# A nanobody against an AcrR family regulator

The target, an AcrR family transcriptional regulator from Novosphingobium: MPSFHGDPEHPAAAAKLPEQDRSKASHERMIAATRQLIAHHGSDDFTLKDVALAGKVSVGSIYLRYPSKDRLIRTVLSLELDRIAAEEEQMIRNVLNKAFNLAEAVALYIEGYGHLLAANALILRTAMNRAEHDRELSDIGKAQAEHSVAAAMQIFLAFPEEIGGPRKRAKADVAFRLIFAALAREFGLGATRDSARWIDWAAFRKELALACLAYLQHAP

The starting nanobody: DVQLVESGGGLVQPGGSLRLSCAASGRLFRRLPMGWFRQAPGKAREFVVAILPGGETLDAVSLEGRFTISRDNAKNTVYLQINSLRPEDTAVYYCASFLLLGWSDDRVRIKGAYWGQGTLVTVSS

Here is the predicted structure of the unmutated complex.
Amino acid sequence: MPSFHGDPEHPAAAAKLPEQDRSKASHERMIAATRQLIAHHGSDDFTLKDVALAGKVSVGSIYLRYPSKDRLIRTVLSLELDRIAAEEEQMIRNVLNKAFNLAEAVALYIEGYGHLLAANALILRTAMNRAEHDRELSDIGKAQAEHSVAAAMQIFLAFPEEIGGPRKRAKADVAFRLIFAALAREFGLGATRDSARWIDWAAFRKELALACLAYLQHAP
Amino acid sequence: DVQLVESGGGLVQPGGSLRLSCAASGRLFRRLPMGWFRQAPGKAREFVVAILPGGETLDAVSLEGRFTISRDNAKNTVYLQINSLRPEDTAVYYCASFLLLGWSDDRVRIKGAYWGQGTLVTVSS
């Protein structure tokens, strides 16, 4: 009954059956073209003809693998979410390798996670918008969010001697939620993008780190 | 990064005890969850026990407390004490360092694990 996993959180909804190297290359071009169009538009507002042109494939060949635009886009977004999760894992390891204390861990995490979100903002926004009406993407996004919470908590809980009071897990959870809410608003990963700023990005990251550190270290 | 080397495996009699060691290198030893997994011939690798950076332990419920994990931060070493050995405990035992995504009394979800090479424990009359 106990089980353990080292597997990716989402299996790729990979097209089956490239029977030859040319077929694999064509499929890879469809995926890459779709990813580029999503990243360029920050949405799914393009056609399969646009994908075919960008990927140098025929519309017919797309239909052989994907019965609809929605299926192609879902597959591509699933692959992108897996890639982002892998980048997040590497970022977490880099933070833990570099940090000697909680203050450094918090600051490095905000820097690394902020960069990750900024670099993928348009893909993530597209996935979030579609998840409102696509249960499969919604389930994938929820699983990725749970992964992100657990990963961040482990960065903070790597320094348990510096977290004040007995509620260390609860405080780590709240610290992540504060960081994500602040960064999501900065990069437009929610209802509205923050359009008025008193301080620049570098100062914002420093103040956010100080606020989260103060909360984590507070003894009650 | 973390490098892990297990030792202490071997042939033992049923009812005996055995202590496995896992020597870790690198700065991350005390900063990550550490644990023991095992893989019997022809079976999937299964969770045994883990210890978190703060000292809390997680035990596989099905193993009924016969397996105890401990950590010596001064020696960068994690130990697995196995008591009341049975033939079904025969397996390769792996030390691991990982990101913990979640757990219940019955299982753990992990990611990004570093694994040792494993040490063989054989319980035979």
């Amino acid at each position: 009954m106990p089980s353990f996993h080292g597997d990716p959180e989402h299996p790729a909804a990979a097209a089956k059956l490239p029977e030859q190297d040319r077929s694999k290359a064509s499929h890879e071009r469809m995926i890459a073209a779709t990813r580029q169009l999503i990243a360029h538009h920050g949405s799914d507002d393009f056609t399969l003809k646009d994908v075919a042109l960008a990927g140098k494939v025929s519309v017919g060949s797309i239909y052989l693998r994907y019965p609809s635009k929605d299926r192609l886009i879902r597959t591509v977004l699933s692959l992108e979410l897996d890639r982002i999760a892998a980048e997040e894992e590497q970022m977490i390891r880099n933070v833990l390798n570099k940090a000697f204390n909680l203050a450094e861990a918090v600051a490095l995490y905000i820097e690394g996670y902020g960069h990750l979100l900024a670099a993928n903002a348009l893909i993530l926004r597209t996935a979030m918008n579609r998840a409102e009406h696509d249960r499969e993407l919604s389930d994938i996004g929820k699983a990725q969010a749970e992964h992100s919470v657990a990963a961040a908590m482990q960065i903070f809980l790597a320094f348990p001697e510096e977290i004040g009071g007995p509620r260390k897990r609860a405080k780590a959870d709240v610290a992540f939620r504060l960081i994500f809410a602040a960064l999501a608003r900065e990069f437009g990963l929610g209802a509205t993008r923050d359009s008025a700023r008193w301080i620049d990005w570098a100062a914002f990251r420093k103040e956010l780190a100080l606020a989260c550190l103060a909360y984590l270290q507070h003894a009650p | 990064d973390v490098q892990l080397v297990e030792s202490g495996g071997g042939l033992v009699q049923p009812g005996g005890s055995l202590r496995l060691s896992c020597a870790a290198s690198g700065r991350l030893f005390r900063r990550l969850p550490m644990g023991w997994f095992r893989q019997a011939p022809g079976k999937a690798r299964e969770f045994v026990v883990a210890i978190l950076p703060g000292g809390e332990t997680l035990d596989a419920v099905s193993l009924e407390g016969r397996f105890t994990i401990s950590r010596d931060n001064a020696k960068n070493t994690v130990y697995l004490q196995i008591n009341s050995l049975r033939p079904e405990d025969t397996a390769v035992y792996y030390c691991a360092s990982f990101l913990l995504l979640g757990w219940s009394d019955d299982r753990v979800r992990i990611k990004g694990a570093y694994w040792g090479q494993g040490t063989l424990v054989t319980v035979s009359s």

The site was mostly helical. The binder's CDR1 loop lay against target Leu96, Asn97 and Ala158 to Glu161, CDR2 touched Pro160, and CDR3 reached Glu89 to Arg93, His147 to Gln154, and Arg169. Numbering is sequential along each chain, not by an antibody scheme.

All structures and binding effects here were predicted, and none was measured. Each mutant was compared with the parent sequence, the best design so far, and replaced it only by scoring higher.

## The three binding loops

The first mutant, with phenylalanine in place of Leu28, leucine in place of Arg107 and asparagine in place of Ile110, scored far below the parent sequence. No reliable binding arrangement emerged. Only Leu28 had made steady contacts, against target Leu96 and Asn97, where a ring may have fitted poorly, although the substitutions were not tested separately.

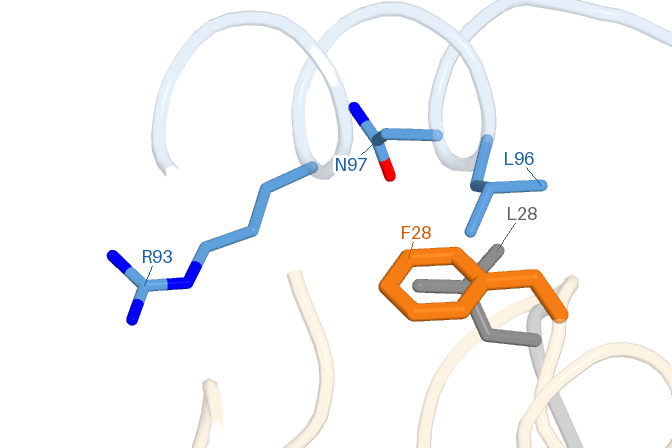
Phenylalanine (orange) in place of Leu28 (gray), with target Arg93, Leu96 and Asn97 (blue). Only one of the repeated predictions is pictured each time, with dashes for its possible hydrogen bonds; only those that persist from model to model count as bonds in the text.

Tyrosine in place of Leu32, phenylalanine in place of Leu58 and isoleucine in place of Gly102 scored far above the parent sequence and were kept. Tyr32 rested against target Leu96, which leucine had only grazed, while Phe58 and Ile102 made new contacts with target Arg169 and Ala150. The binder shifted, gaining some contacts and losing others. Added hydrophobic packing probably helped, but no single substitution could be credited.

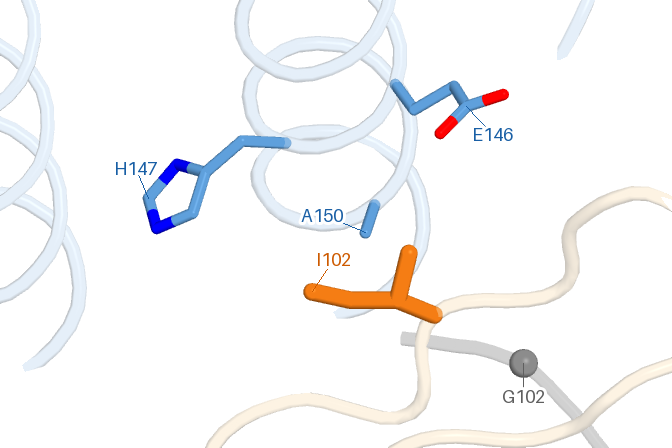
Isoleucine in place of Gly102, with target Glu146, His147 and Ala150.

## CDR3 and the target helices

With valine in place of Ile102, lysine in place of Arg109 and tryptophan in place of Gly112, the design scored far below the parent sequence. Its placement became too uncertain to interpret. Ile102 had covered target Ala150, Arg109 had paired with Glu146, and Gly112 had brushed Arg93, perhaps leaving little room for tryptophan.

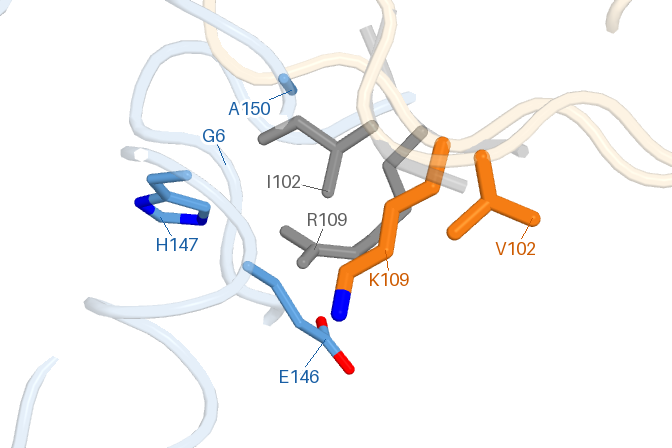
Lysine in place of Arg109 and valine in place of Ile102, with target Glu146, His147 and Ala150.

Alanine in place of Gly112 and aspartate in place of Ala113 scored above the parent sequence, and both were carried forward. Ala112 made no lasting contact, but Asp113, unlike the alanine before it, formed a salt bridge with target Arg93. The backbone of binder residues 98 and 99 also gained hydrogen bonds to target Gln154. These gains apparently outweighed losing the bridge from Arg109 to target Glu146.

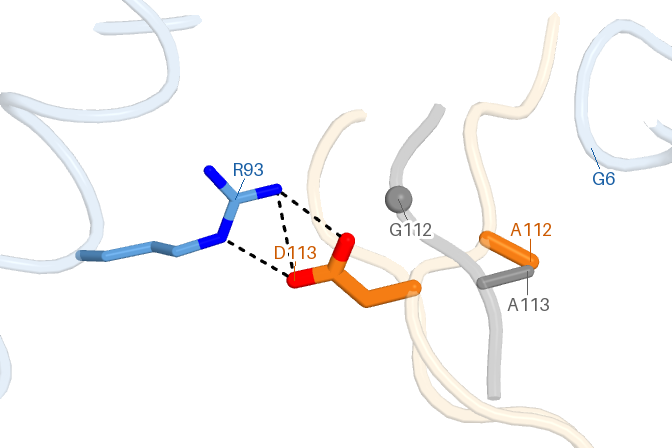
Aspartate in place of Ala113 and alanine in place of Gly112, with target Arg93.

A mutant with aspartate in place of Glu56, glutamine in place of Leu100 and glutamine in place of Asp113 scored far below the parent sequence. Leu100 had nestled among target Glu89, Ile92, His147, Ala150 and Ala151. Glutamine traded that packing for hydrogen bonds to His147 and Gln154, while Gln113 gave up the Arg93 salt bridge. New bridges from Asp56 to target Arg169 and Arg109 to target Glu146 evidently did not compensate.

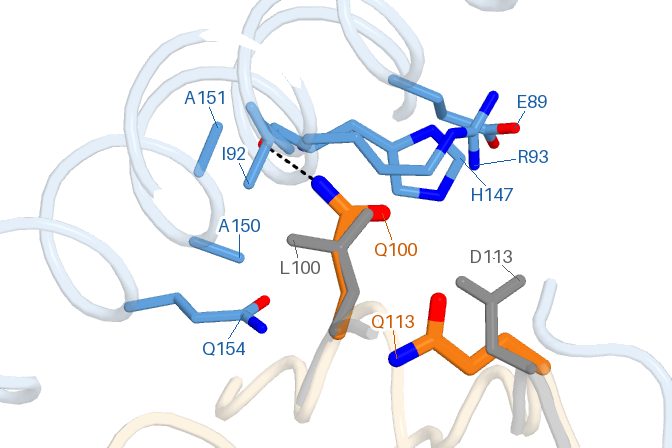
Glutamine in place of both Leu100 and Asp113, with target residues including Ile92, Arg93, His147 and Ala150.

## CDR1 and CDR3 together

Glycine in place of Arg27, combined with phenylalanine in place of Leu101, scored below the parent sequence. Glycine lost arginine's hydrogen bond to the backbone of target Asn97, a plausible cost. Phe101, like leucine, only skimmed target Ala150.

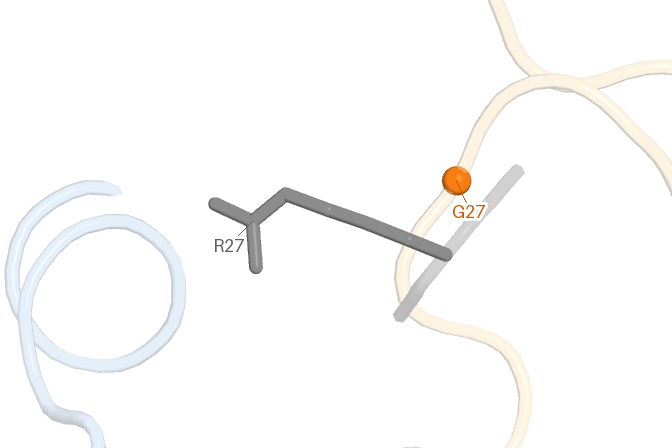
Glycine in place of Arg27, with the old binder overlaid on the new pose and no target residue near enough to draw.

Isoleucine in place of Leu100 and glycine in place of Trp103 together scored far below the parent sequence. The binder moved, and Ile100 kept only glancing contact with target Ala150 and Gln154. Isoleucine branches nearer the backbone than leucine, so shape may have mattered as much as hydrophobicity. Trp103 had touched target Glu146 and Arg169 only lightly, but glycine could also have loosened the loop.

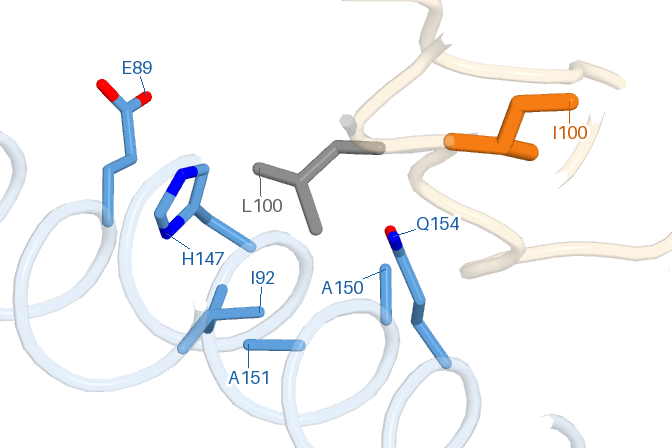
Isoleucine in place of Leu100, with target Glu89, Ile92, His147, Ala150, Ala151 and Gln154.

The mutant carrying threonine in place of Arg31, valine in place of Ile110 and valine in place of Asp113 scored far below the parent sequence. Arg31 had lain along target Ala158 and Phe159, hydrogen bonding to the Ala158 backbone and pairing with Glu161. The short, neutral threonine met only Leu96 as the binder shifted. Val113 lost the bridge to target Arg93, and position 110 stayed out of contact. Removing both charge pairs was the likely cost.

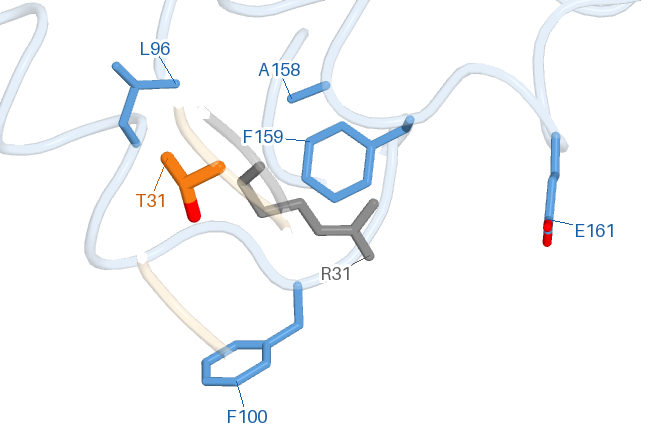
Threonine in place of Arg31, with target Leu96, Phe100, Ala158, Phe159 and Glu161.

Leucine in place of Phe98, at the start of CDR3, scored above the parent sequence and was retained. Both residues made the same backbone hydrogen bond to target Gln154, so the contacts did not explain the gain.

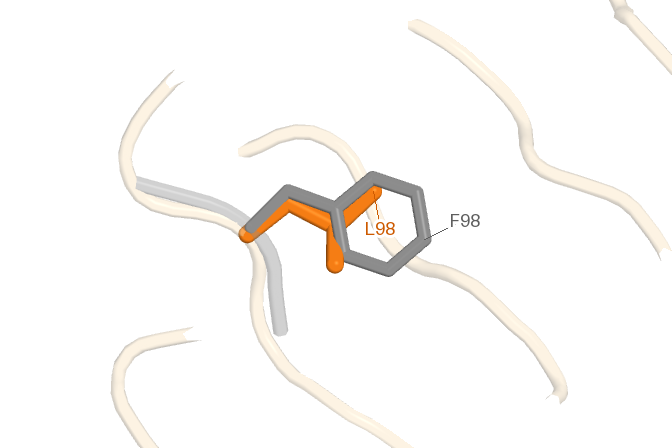
Leucine in place of Phe98, with no target residue near enough to draw.

## CDR2 and the neighboring loops

Valine in place of Pro33 with methionine in place of Glu56 scored far below the parent sequence. Valine loosened proline's contact with target Gln154 and may have made CDR1 less rigid. Methionine still lay against target Arg169 but could not form glutamate's salt bridge. This mutant alone could not separate the two effects.

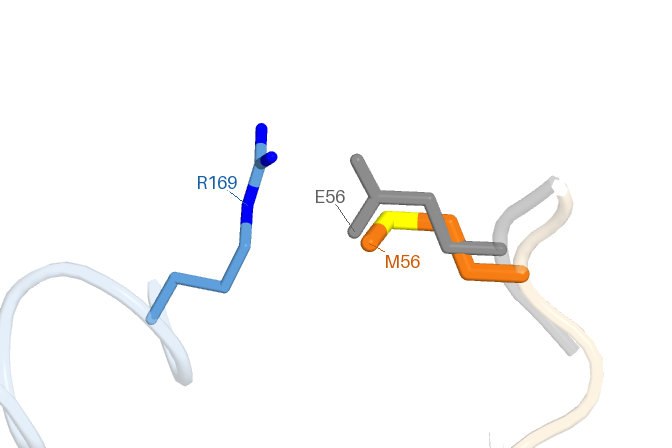
Methionine in place of Glu56, with target Arg169.

Aspartate in place of Glu56 and valine in place of Arg109 scored about level with the parent sequence. Aspartate preserved the salt bridge to target Arg169. Valine dropped the bridge to target Glu146, which the parent had regained, but binder Arg107 took it over, perhaps masking the loss.

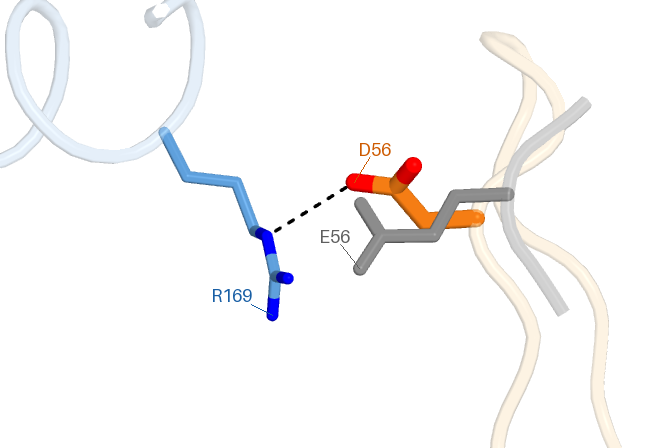
Aspartate in place of Glu56, with target Arg169.

With lysine in place of Leu99, the design scored below the parent sequence. Leucine had spanned target Glu89, Ile92 and Arg93. Lysine paired with Glu89 but left Ile92 and brought its positive charge near Arg93, while binder Leu100 also lost contacts. Repulsion and poorer packing probably outweighed the new salt bridge.

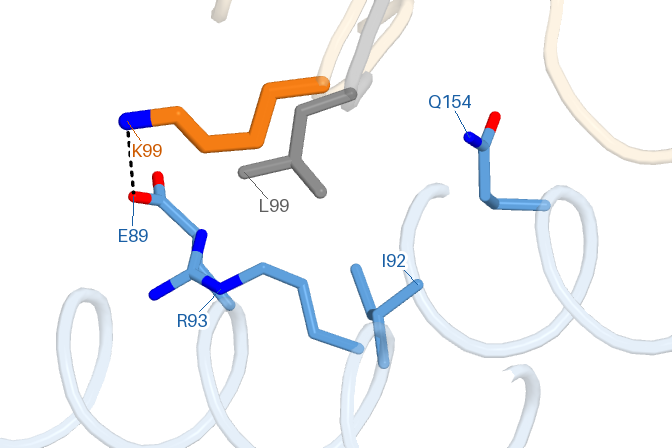
Lysine in place of Leu99, with target Glu89, Ile92, Arg93 and Gln154.

Serine in place of Gly54 scored much the same as the parent sequence. It settled against target Pro160, which glycine had scarcely reached, without evident benefit.

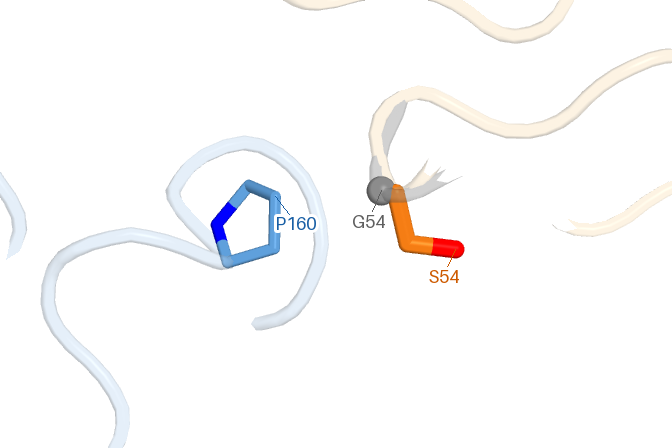
Serine in place of Gly54, with target Pro160.

Phenylalanine in place of Glu56 scored on a par with the parent sequence. The ring lay against target Arg169 without a salt bridge, so a negative charge appeared dispensable here. That cast suspicion on Val33 in the earlier methionine mutant, without proving it responsible.

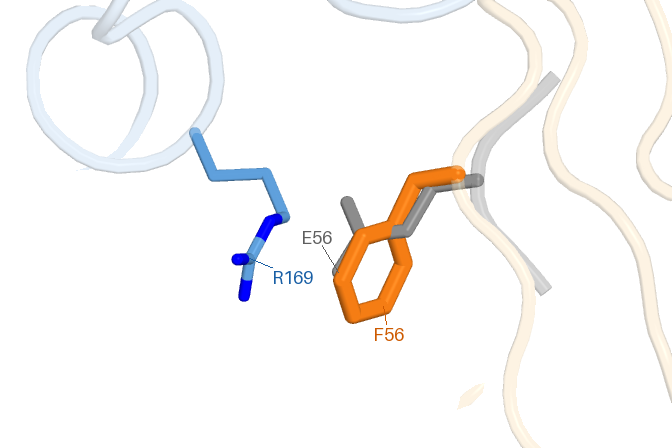
Phenylalanine in place of Glu56, with target Arg169.

## The interface as a whole

The best design carried Tyr32, Phe58, Leu98, Ile102, Ala112 and Asp113. It scored far above the starting nanobody, with a confidently predicted interface.

Its sequence: DVQLVESGGGLVQPGGSLRLSCAASGRLFRRYPMGWFRQAPGKAREFVVAILPGGETFDAVSLEGRFTISRDNAKNTVYLQINSLRPEDTAVYYCASLLLLIWSDDRVRIKADYWGQGTLVTVSS

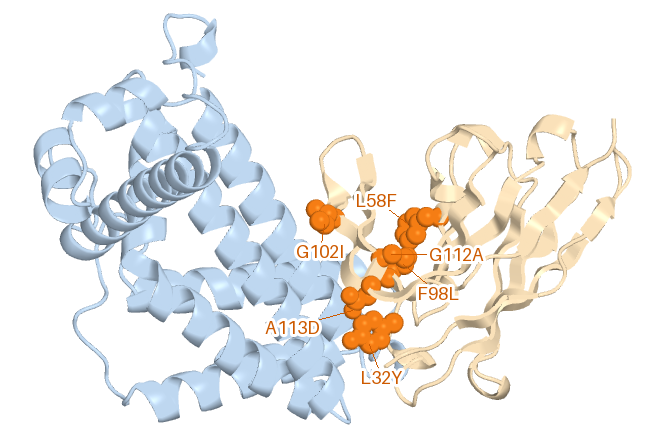
The final complex, with the target pale blue, the binder pale orange and side chains changed from the start as orange spheres.

The predictions favored a hydrophobic center in CDR3, with binder Leu99, Leu100 and Ile102 covering target Ile92, His147 and Ala150, and backbone hydrogen bonds to target Gln154. Around it, they favored binder Tyr32 on Leu96, Phe58 on Arg169, Pro33 on Gln154, Asp113 opposite Arg93, and arginines at 27 and 31 reaching Asn97 and Glu161. Most of these preferences were inferred from combined substitutions, although leucine at 98 improved the prediction on its own. Positions 54 and 56 tolerated some variation. The models argued against a positive charge at 99 and, less directly, against glutamine or isoleucine at 100, short neutral residues at 27 and 31, and losing the acid at 113.